The target is a universal stress protein: MIVTGVDASPASLDALRWASRQAELTGAELRAVSAWRLPSFGYPVEYVDENIEGAVGEELERAVREALGREPRVPVTKVVVQGHPAPVLVEQSEGAELLVVGSHGRGAFAGMLLGSVSAHCVHHARCPVVVVRHPAAGPAA

The starting antibody Fv, numbered sequentially along each chain: VH: QVQLVQSGAEVKKPGASVKVSCKAFGYTFTFHPIHWVRQAPGQGLEWVGWIKPGSGGTKYAQKFQGRVTMTRDTSISTAYMELSRLRSDDTAVYYCARRSLNWTSRSLDVWGQGTMVTVSS VL: DIQMTQSPSSVSASVGDRVTIACRASQDVDRYLNWYQQRPGKAPQLLIYAASNLESGVPSRFSGSGSGTDFTLTINSLQPEDFATYYCQQANSYPVTFGGGTKLEIK

Folding the sequences together gives this model.
């Protein structure tokens, strides 16, 4: 089983495509994981929680369809978890043969070598980690 | 060994309240929503609502809005459902059930054993 | 609210028979249709998720099909332990709703 993190950034979509090709070659299934958390500031918890989870689930469905098409070549399990992305990915990858992450997430900026989520996964995952690089765009690109 | 273990049977008078507990074992409690479903004697299944243990967020079926409160204690991996202003037609077995993380199914993949709540004069 | 209608409400069958249970949704629920088995005096158990996928540990004699509004549970070569009540359930929207159940009885 190969695990990949999805936040719909270009880097995460490249990671998802790479993970799918790898899973096909090894006969593995794919687990696509999106994580979400409540903002730390004063929104009504019940309203924000329901809206955020639903949006994340729909975004994950769209991301898998965009990256892999309507008929993925490997079995794909889509997982949505409330929590910080980095600990979530480490836990969801327990027992996996591979954890595949993009080098950056949505908050990437020019000159960043490795985003905080992928750095945490590299340090803490209990399986091999692949970081799929996406060419960084400059501030004007 | 994933399981949900519920509190024991309750007998209540009309107008009272009941609080049923559901303790989770063998998985990360905060990752999975907990649904509550009831079944009156000889009847089908009726959804009461859910709680997300990570945030404490809830959603209730309209029928129970204003009478049900779902809470949790993450330190002991336990969810609670409290139903107030009980009436005889609240007599049912109350189940807790875990929602799968599989987004495309949103199935109830693990069920507690059920808690019989009897409301009689 | 999405109404779920099961038919038949009960069926009598013998060990070895093939049984088909229908479930109809009042609105399109895509593939968000789950099936549960409830043996007498027991909690429901997930049998099939997302219309056609067998839950881990469920025998291959069970199968599910359908999408949108019309769904079918099929049991091939009925076994003694299969005499139970079966519920369909939509997970497309809240409130979560169940079919009325189909009681499978020994003929």
């Amino acid at each position: 089983m190969i695990v990949t993190g999805v936040d719909a950034s270009p880097a995460s979509l490249d990671a998802l495509r790479w993970a799918s090709r790898q899973a096909e070659l090894t006969g593995a299934e794919l687990r696509a994981v999106s994580a979400w958390r409540l903002p730390s500031f004063g929104y009504p918890v019940e309203y924000v929680d329901e809206n955020i989870e639903g949006a994340v689930g729909e975004e994950l469905e769209r991301a898998v369809r965009e990256a892999l098409g309507r008929e993925p070549r490997v079995p794909v399990t889509k997982v949505v978890v409330q929590g910080h992305p980095a600990p979530v990915l480490v836990e969801q990858s327990e027992g996996a043969e591979l954890l595949v992450v993009g080098s950056h997430g949505r908050g990437a900026f020019a000159g960043m070598l490795l985003g905080s989520v992928s750095a945490h996964c590299v340090h803490h995952a209990r399986c091999p980690v692949v970081v799929v690089r996406h060419p960084a765009a400059g501030p004007a690109a | 060994q994933v399981q949900l273990v519920q509190s024991g049977a309750e007998v209540k008078k009309p107008g009272a309240s009941v609080k049923v507990s559901c303790k989770a074992f063998g998985y990360t409690f905060t990752f999975h929503p907990i649904h509550w479903v009831r079944q009156a004697p000889g009847q089908g299944l009726e959804w009461v609502g859910w709680i997300k243990p990570g945030s404490g967020g809830t959603k209730y079926a309209q029928k129970f809005q204003g009478r049900v409160t779902m809470t949790r204690d993450t330190s002991i991996s336990t969810a609670y459902m409290e139903l107030s202003r009980l009436r005889s037609d609240d007599t049912a077995v109350y189940y807790c059930a875990r929602r799968s993380l599989n987004w495309t199914s949103r199935s109830l993949d693990v069920w507690g054993q059920g808690t019989m709540v009897t409301v009689s004069s | 609210d999405i109404q779920m209608t099961q038919s038949p409400s009960s069926v009598s069958a013998s060990v070895g028979d093939r049984v088909t249970i229908a479930c109809r949704a009042s609105q399109d629920v895509d593939r968000y249709l789950n099936w549960y088995q409830q043996r007498p005096g027991k909690a429901p158990q997930l049998l099939i998720y997302a219309a056609s996928n067998l839950e881990s540990g469920v025998p291959s004699r069970f199968s599910g099909s359908g999408s949108g509004t019309d769904f079918t549970l099929t049991i091939n070569s009925l076994q003694p332990e299969d005499f139970a009540t079966y519920y369909c359930q939509q997970a497309n929207s809240y409130p979560v709703t169940f079919g009325g159940g189909t009681k499978l009885e020994i003929k």

All structures and binding effects described here are predicted by computation rather than measured in a laboratory.

## Mutant 1: heavy R99Q

Heavy R99Q replaces a CDR-H3 arginine that forms a salt bridge with target Glu53. Under this mutation, predicted binding is far worse, and the starting design remains the incumbent. The mutant cannot be placed reliably on the target, plausibly because neutral glutamine cannot supply the charge pairing.

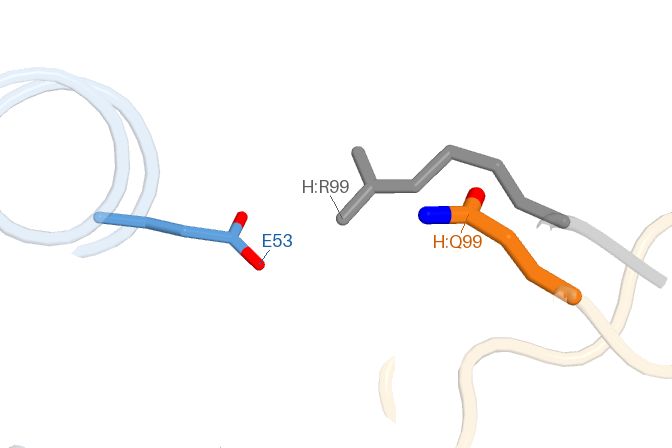
Heavy R99Q near target Glu53, with the old side chain gray, the new one orange and the target blue. Throughout, dashed lines are the polar contacts of just the one model drawn; some don't hold up in repeat predictions, and the text doesn't count them.

## Mutant 2: heavy K52I, L101A and N102H

Heavy Lys52 in CDR-H2 forms salt bridges with target Asp49 and Glu53. In CDR-H3, Leu101 rests against target Val79 and shares a backbone hydrogen bond with Val80, while heavy Asn102 grazes target Thr77 and Lys78. In the triple variant, the modelled interaction is greatly weakened, and the incumbent stays. No dependable bound structure emerges. Losing the lysine's polar contacts may contribute, but the three effects cannot be separated.

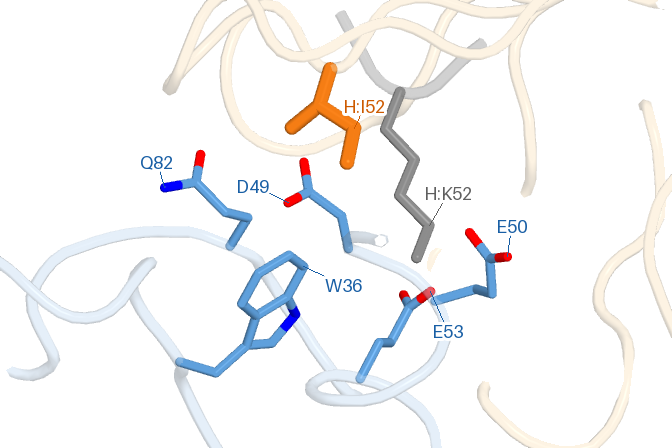
Heavy K52I near target Trp36, Asp49 and Glu53.

## Mutant 3: heavy G54E

Heavy Gly54 in CDR-H2 only brushes target Gln82. In this model, G54E appears to leave the antibody better at binding, and the mutant becomes the incumbent. The glutamate packs against target Gln82, so the gain probably comes from reaching surface that glycine cannot cover.

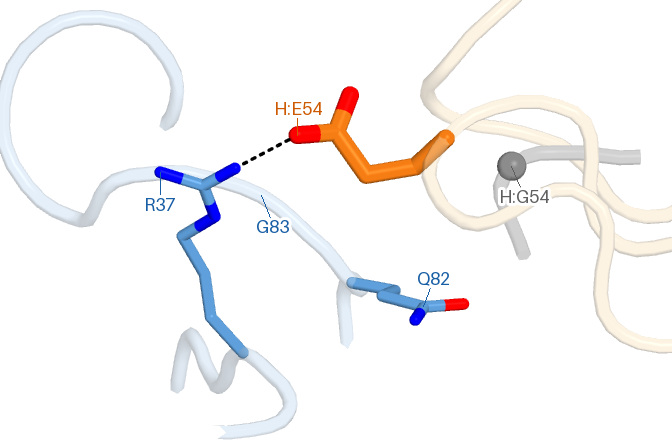
Heavy G54E beside target Arg37, Gln82 and Gly83.

## Mutant 4: heavy T28S and F31M, light R31F

In CDR-H1, Thr28 touches and hydrogen-bonds to target Glu91, and heavy Phe31 lies against target Val81, Val88 and Glu91. Light Arg31 has no persistent contact. Together, the mutations are predicted to hinder binding severely and are dropped. Heavy Ser28 still touches the glutamate but loses the hydrogen bond, heavy Met31 keeps the same neighbors, and light Phe31 finds no partner. The missing bond or the exchange of a rigid ring for a flexible chain could be responsible.

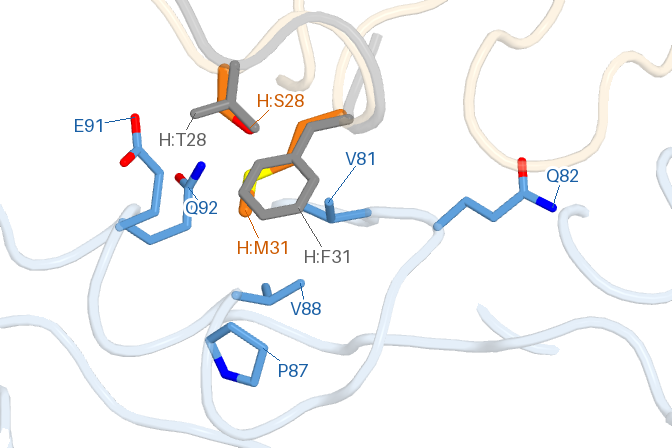
Heavy F31M and T28S near target Val81, Val88 and Glu91.

## Mutant 5: light D30G

Light Asp30 in CDR-L1 makes no lasting contact with the target. With D30G installed, the antibody is expected to be an equivalent binder, and the incumbent is retained. Glycine is similarly unengaged, suggesting that this position contributes little.

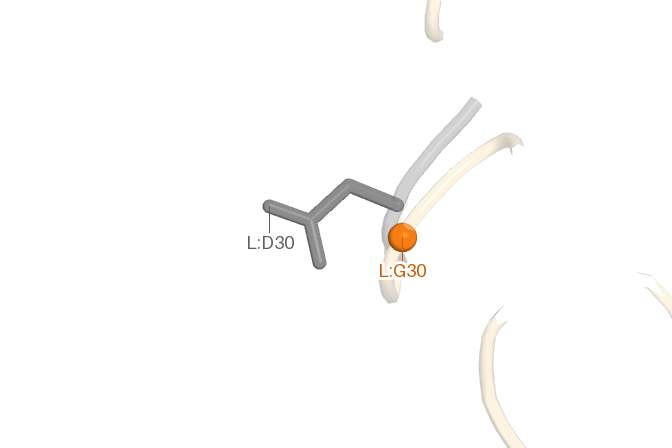
Light D30G, with no target residue close enough to draw.

## Mutant 6: heavy N102Q

Heavy Asn102 packs against target Thr77 in the incumbent. The N102Q form is predicted to grip the target less tightly and is set aside. Glutamine touches the same threonine, so the contacts do not explain the loss, although its extra methylene may fit less comfortably.

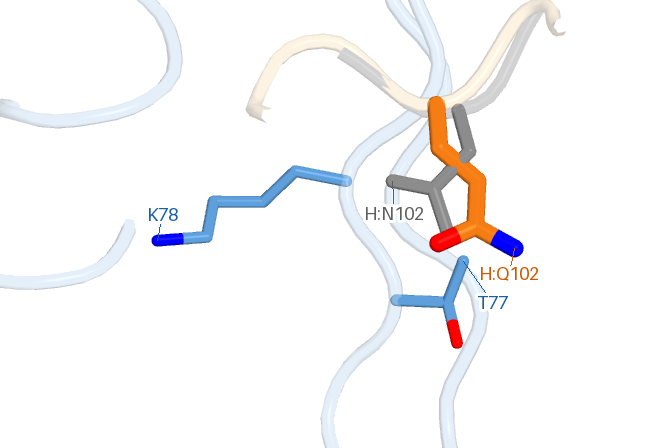
Heavy N102Q beside target Thr77 and Lys78.

## Mutant 7: heavy H32Y, L101N and T104E

Heavy His32 in CDR-H1 has no stable partner. Heavy Leu101 contacts target Val79 and Val81 and bonds to the Val80 backbone, while heavy Thr104 skims target Lys78. Under these mutations, computed binding is better, and all three join G54E in the incumbent.

Heavy Tyr32 lightly touches target Glu91 and Gln92. Heavy Asn101 keeps the backbone bond and packs against target Val80 and Val81. Heavy Glu104 forms a salt bridge with target Lys78, despite the like charge of nearby Glu61, and heavy Phe31 gains contact with target Pro87. The new salt bridge is a plausible contributor, but this mutant does not isolate it.

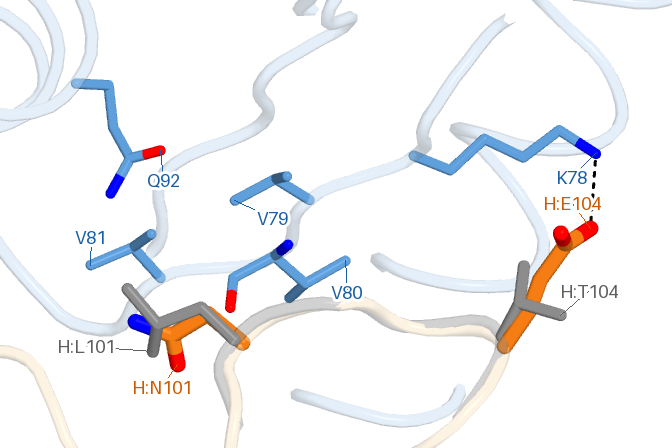
Heavy L101N and T104E along target Lys78, Val79, Val80 and Val81.

## Mutant 8: heavy R99F and N101R, light Y94R

Heavy Arg99 pairs with target Glu53, heavy Asn101 lies along target Val80 and Val81, and light Tyr94 in CDR-L3 grazes target Glu50. In this variant, the predicted interaction is much weaker, and the incumbent stands.

Heavy Phe99 has no steady partner. Heavy Arg101 forms a salt bridge with target Glu53 and bonds to the Val80 backbone, but the backbone-to-backbone pairing is gone. Light Arg94 bridges to target Glu50 and Glu53, while heavy Ser55 and Lys59 lose contacts. New salt bridges apparently cannot replace the original arrangement, though no single mutation can be blamed.

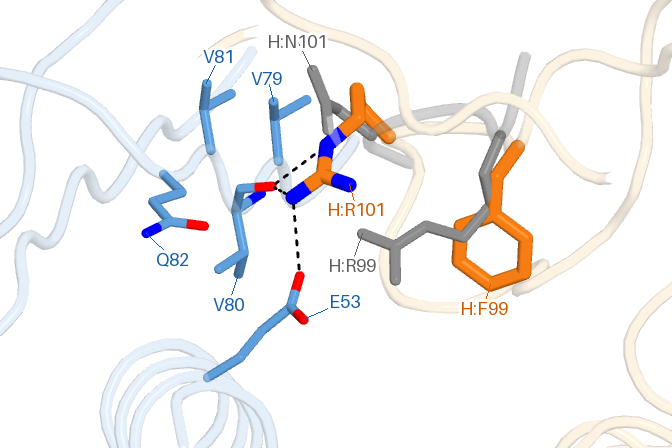
Heavy N101R and R99F near target Glu53, Val80 and Val81.

## Mutant 9: heavy K52R, E54L and S55N

Heavy Lys52 pairs with target Asp49 and Glu53. Heavy Glu54 touches target Gln82 and now bridges to Arg37, while heavy Ser55 touches target Leu38 and hydrogen-bonds to Asp49 and Gln82. The combination is binding-neutral in the model and is not kept. Heavy Arg52 preserves both salt bridges and adds target Trp36, whereas heavy Leu54 and Asn55 retain only their packing. Gains may offset losses, or the lost polar contacts may matter little.

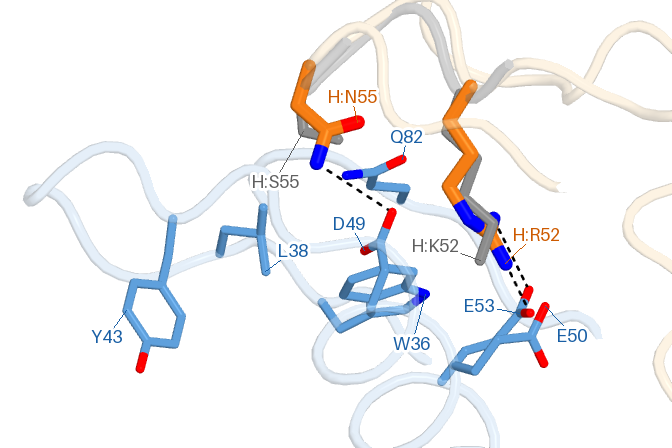
Heavy K52R and S55N near target Trp36, Leu38, Asp49 and Glu53.

## Mutant 10: heavy E104N

Heavy Glu104 pairs with target Lys78, close to Glu61. With E104N installed, the antibody is predicted to be an inferior binder, so the glutamate stays. Asparagine only brushes both target residues, suggesting that attraction to the lysine outweighs repulsion from the neighboring acid.

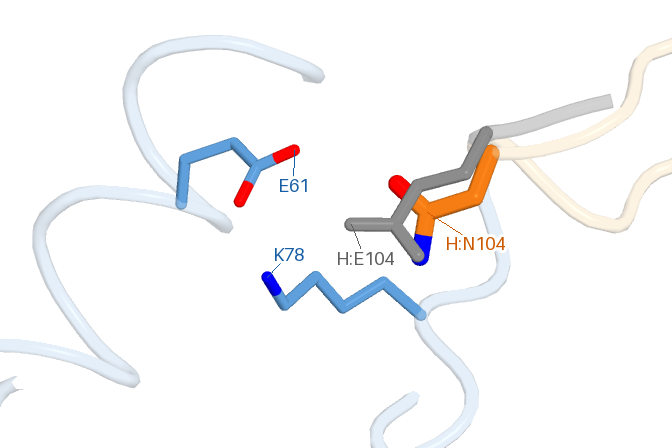
Heavy E104N near target Glu61 and Lys78.

## Mutant 11: light E55Q

Light Glu55 in CDR-L2 has no consistent target contact. The E55Q form is computed to grip about as tightly and is not carried forward. Glutamine also lacks a partner, which probably explains the tolerance. Heavy Lys52 gains contact with target Gln82, and light Tyr94 with target Glu50, without evident benefit.

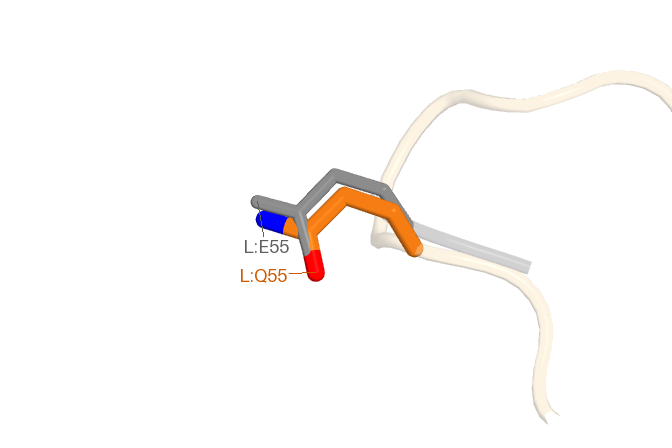
Light E55Q, with no target residue within drawing range.

## Mutant 12: heavy E54N

Heavy Glu54 bridges to target Arg37 and packs against Gln82. Under E54N, predicted binding is essentially unaffected, and the incumbent remains. Asparagine loses the salt bridge but keeps the packing, implying that the advantage over glycine owes more to contact than to charge.

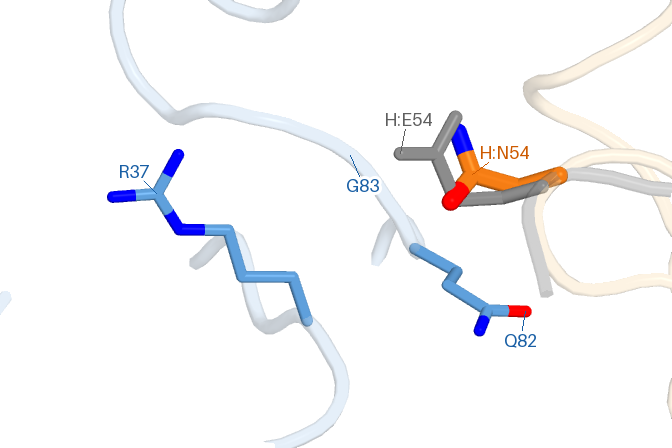
Heavy E54N beside target Arg37, Gln82 and Gly83.

## Mutant 13: light Y32R

Light Tyr32 in CDR-L1 makes marginal contact with target Glu61. In the Y32R variant, the modelled interaction is strengthened, making this the incumbent. The arginine itself holds no steady contact. However, heavy Arg106 gains a salt bridge with target Glu53 as heavy Trp103 loses contact with that residue. The benefit may therefore be indirect, through an adjustment of CDR-H3.

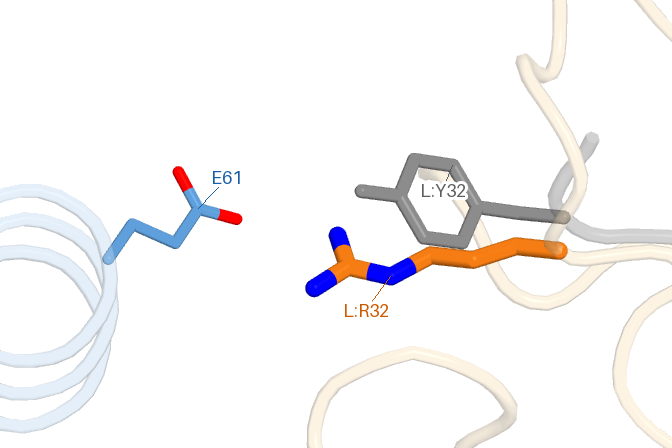
Light Y32R near target Glu61.

## Mutant 14: heavy K52Y

Heavy Lys52 still pairs with target Asp49 and Glu53. In this model, K52Y appears to leave the antibody no better or worse at binding, and lysine is retained. Tyrosine packs against target Trp36, Asp49, Glu53 and Gln82 and hydrogen-bonds to Glu53, which heavy Trp103 touches again. Broader packing and the hydrogen bond seem to compensate for the lost charge.

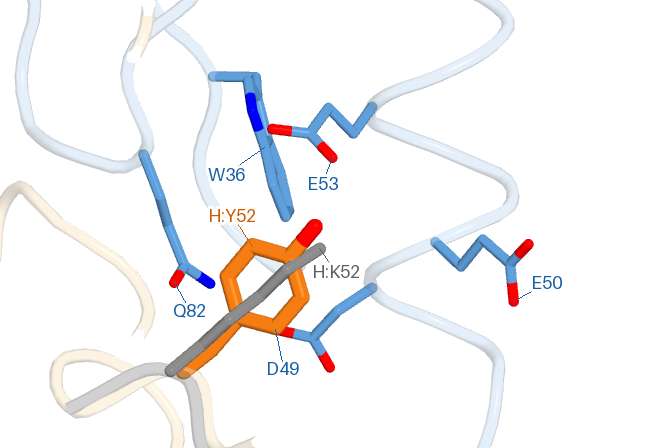
Heavy K52Y among target Trp36, Asp49, Glu53 and Gln82.

## The final design and what the predictions favor

Mutant 13 is the best overall and is predicted to bind far better than the start. It carries heavy H32Y, G54E, L101N and T104E, and light Y32R.

Its sequence is: VH: QVQLVQSGAEVKKPGASVKVSCKAFGYTFTFYPIHWVRQAPGQGLEWVGWIKPESGGTKYAQKFQGRVTMTRDTSISTAYMELSRLRSDDTAVYYCARRSNNWESRSLDVWGQGTMVTVSS VL: DIQMTQSPSSVSASVGDRVTIACRASQDVDRRLNWYQQRPGKAPQLLIYAASNLESGVPSRFSGSGSGTDFTLTINSLQPEDFATYYCQQANSYPVTFGGGTKLEIK

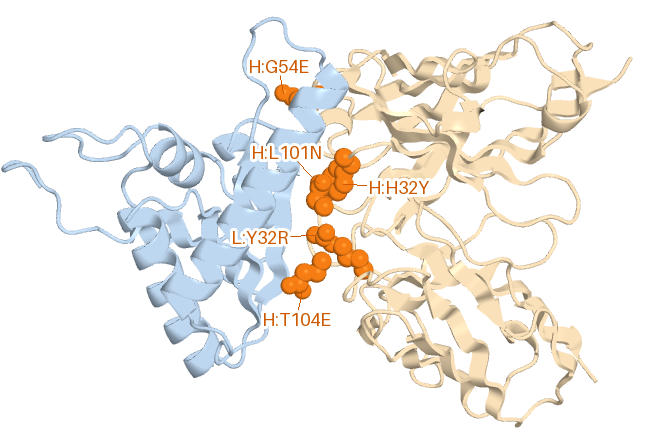
The final complex, with the target pale blue, the binder pale orange and side chains that differ from the start as orange spheres.

The predictions favor a heavy-chain interface in which the backbones of Asn101 and Trp103 bond to the target strand at Val80 and Lys78, while the tryptophan also covers the helix at Gly54, Gly57 and Glu61. Basic heavy residues 52, 59, 99 and 106 complement acidic target Asp49, Glu50 and Glu53, and an acid at heavy 104 suits target Lys78. Heavy Phe31 supplies an aromatic ring against target Val81, Pro87 and Val88, with heavy Thr28 bonding to target Glu91.

Heavy 54 appears to need a side chain reaching target Gln82, charged or not. Heavy 52 accepts long hydrogen-bond donors, including tyrosine, and arginine is preferred to tyrosine at light 32. The predictions disfavor replacing heavy Arg99, lengthening heavy Asn102, neutralizing heavy Glu104, or giving up heavy Thr28 and Phe31 together, and they do not reward every added salt bridge.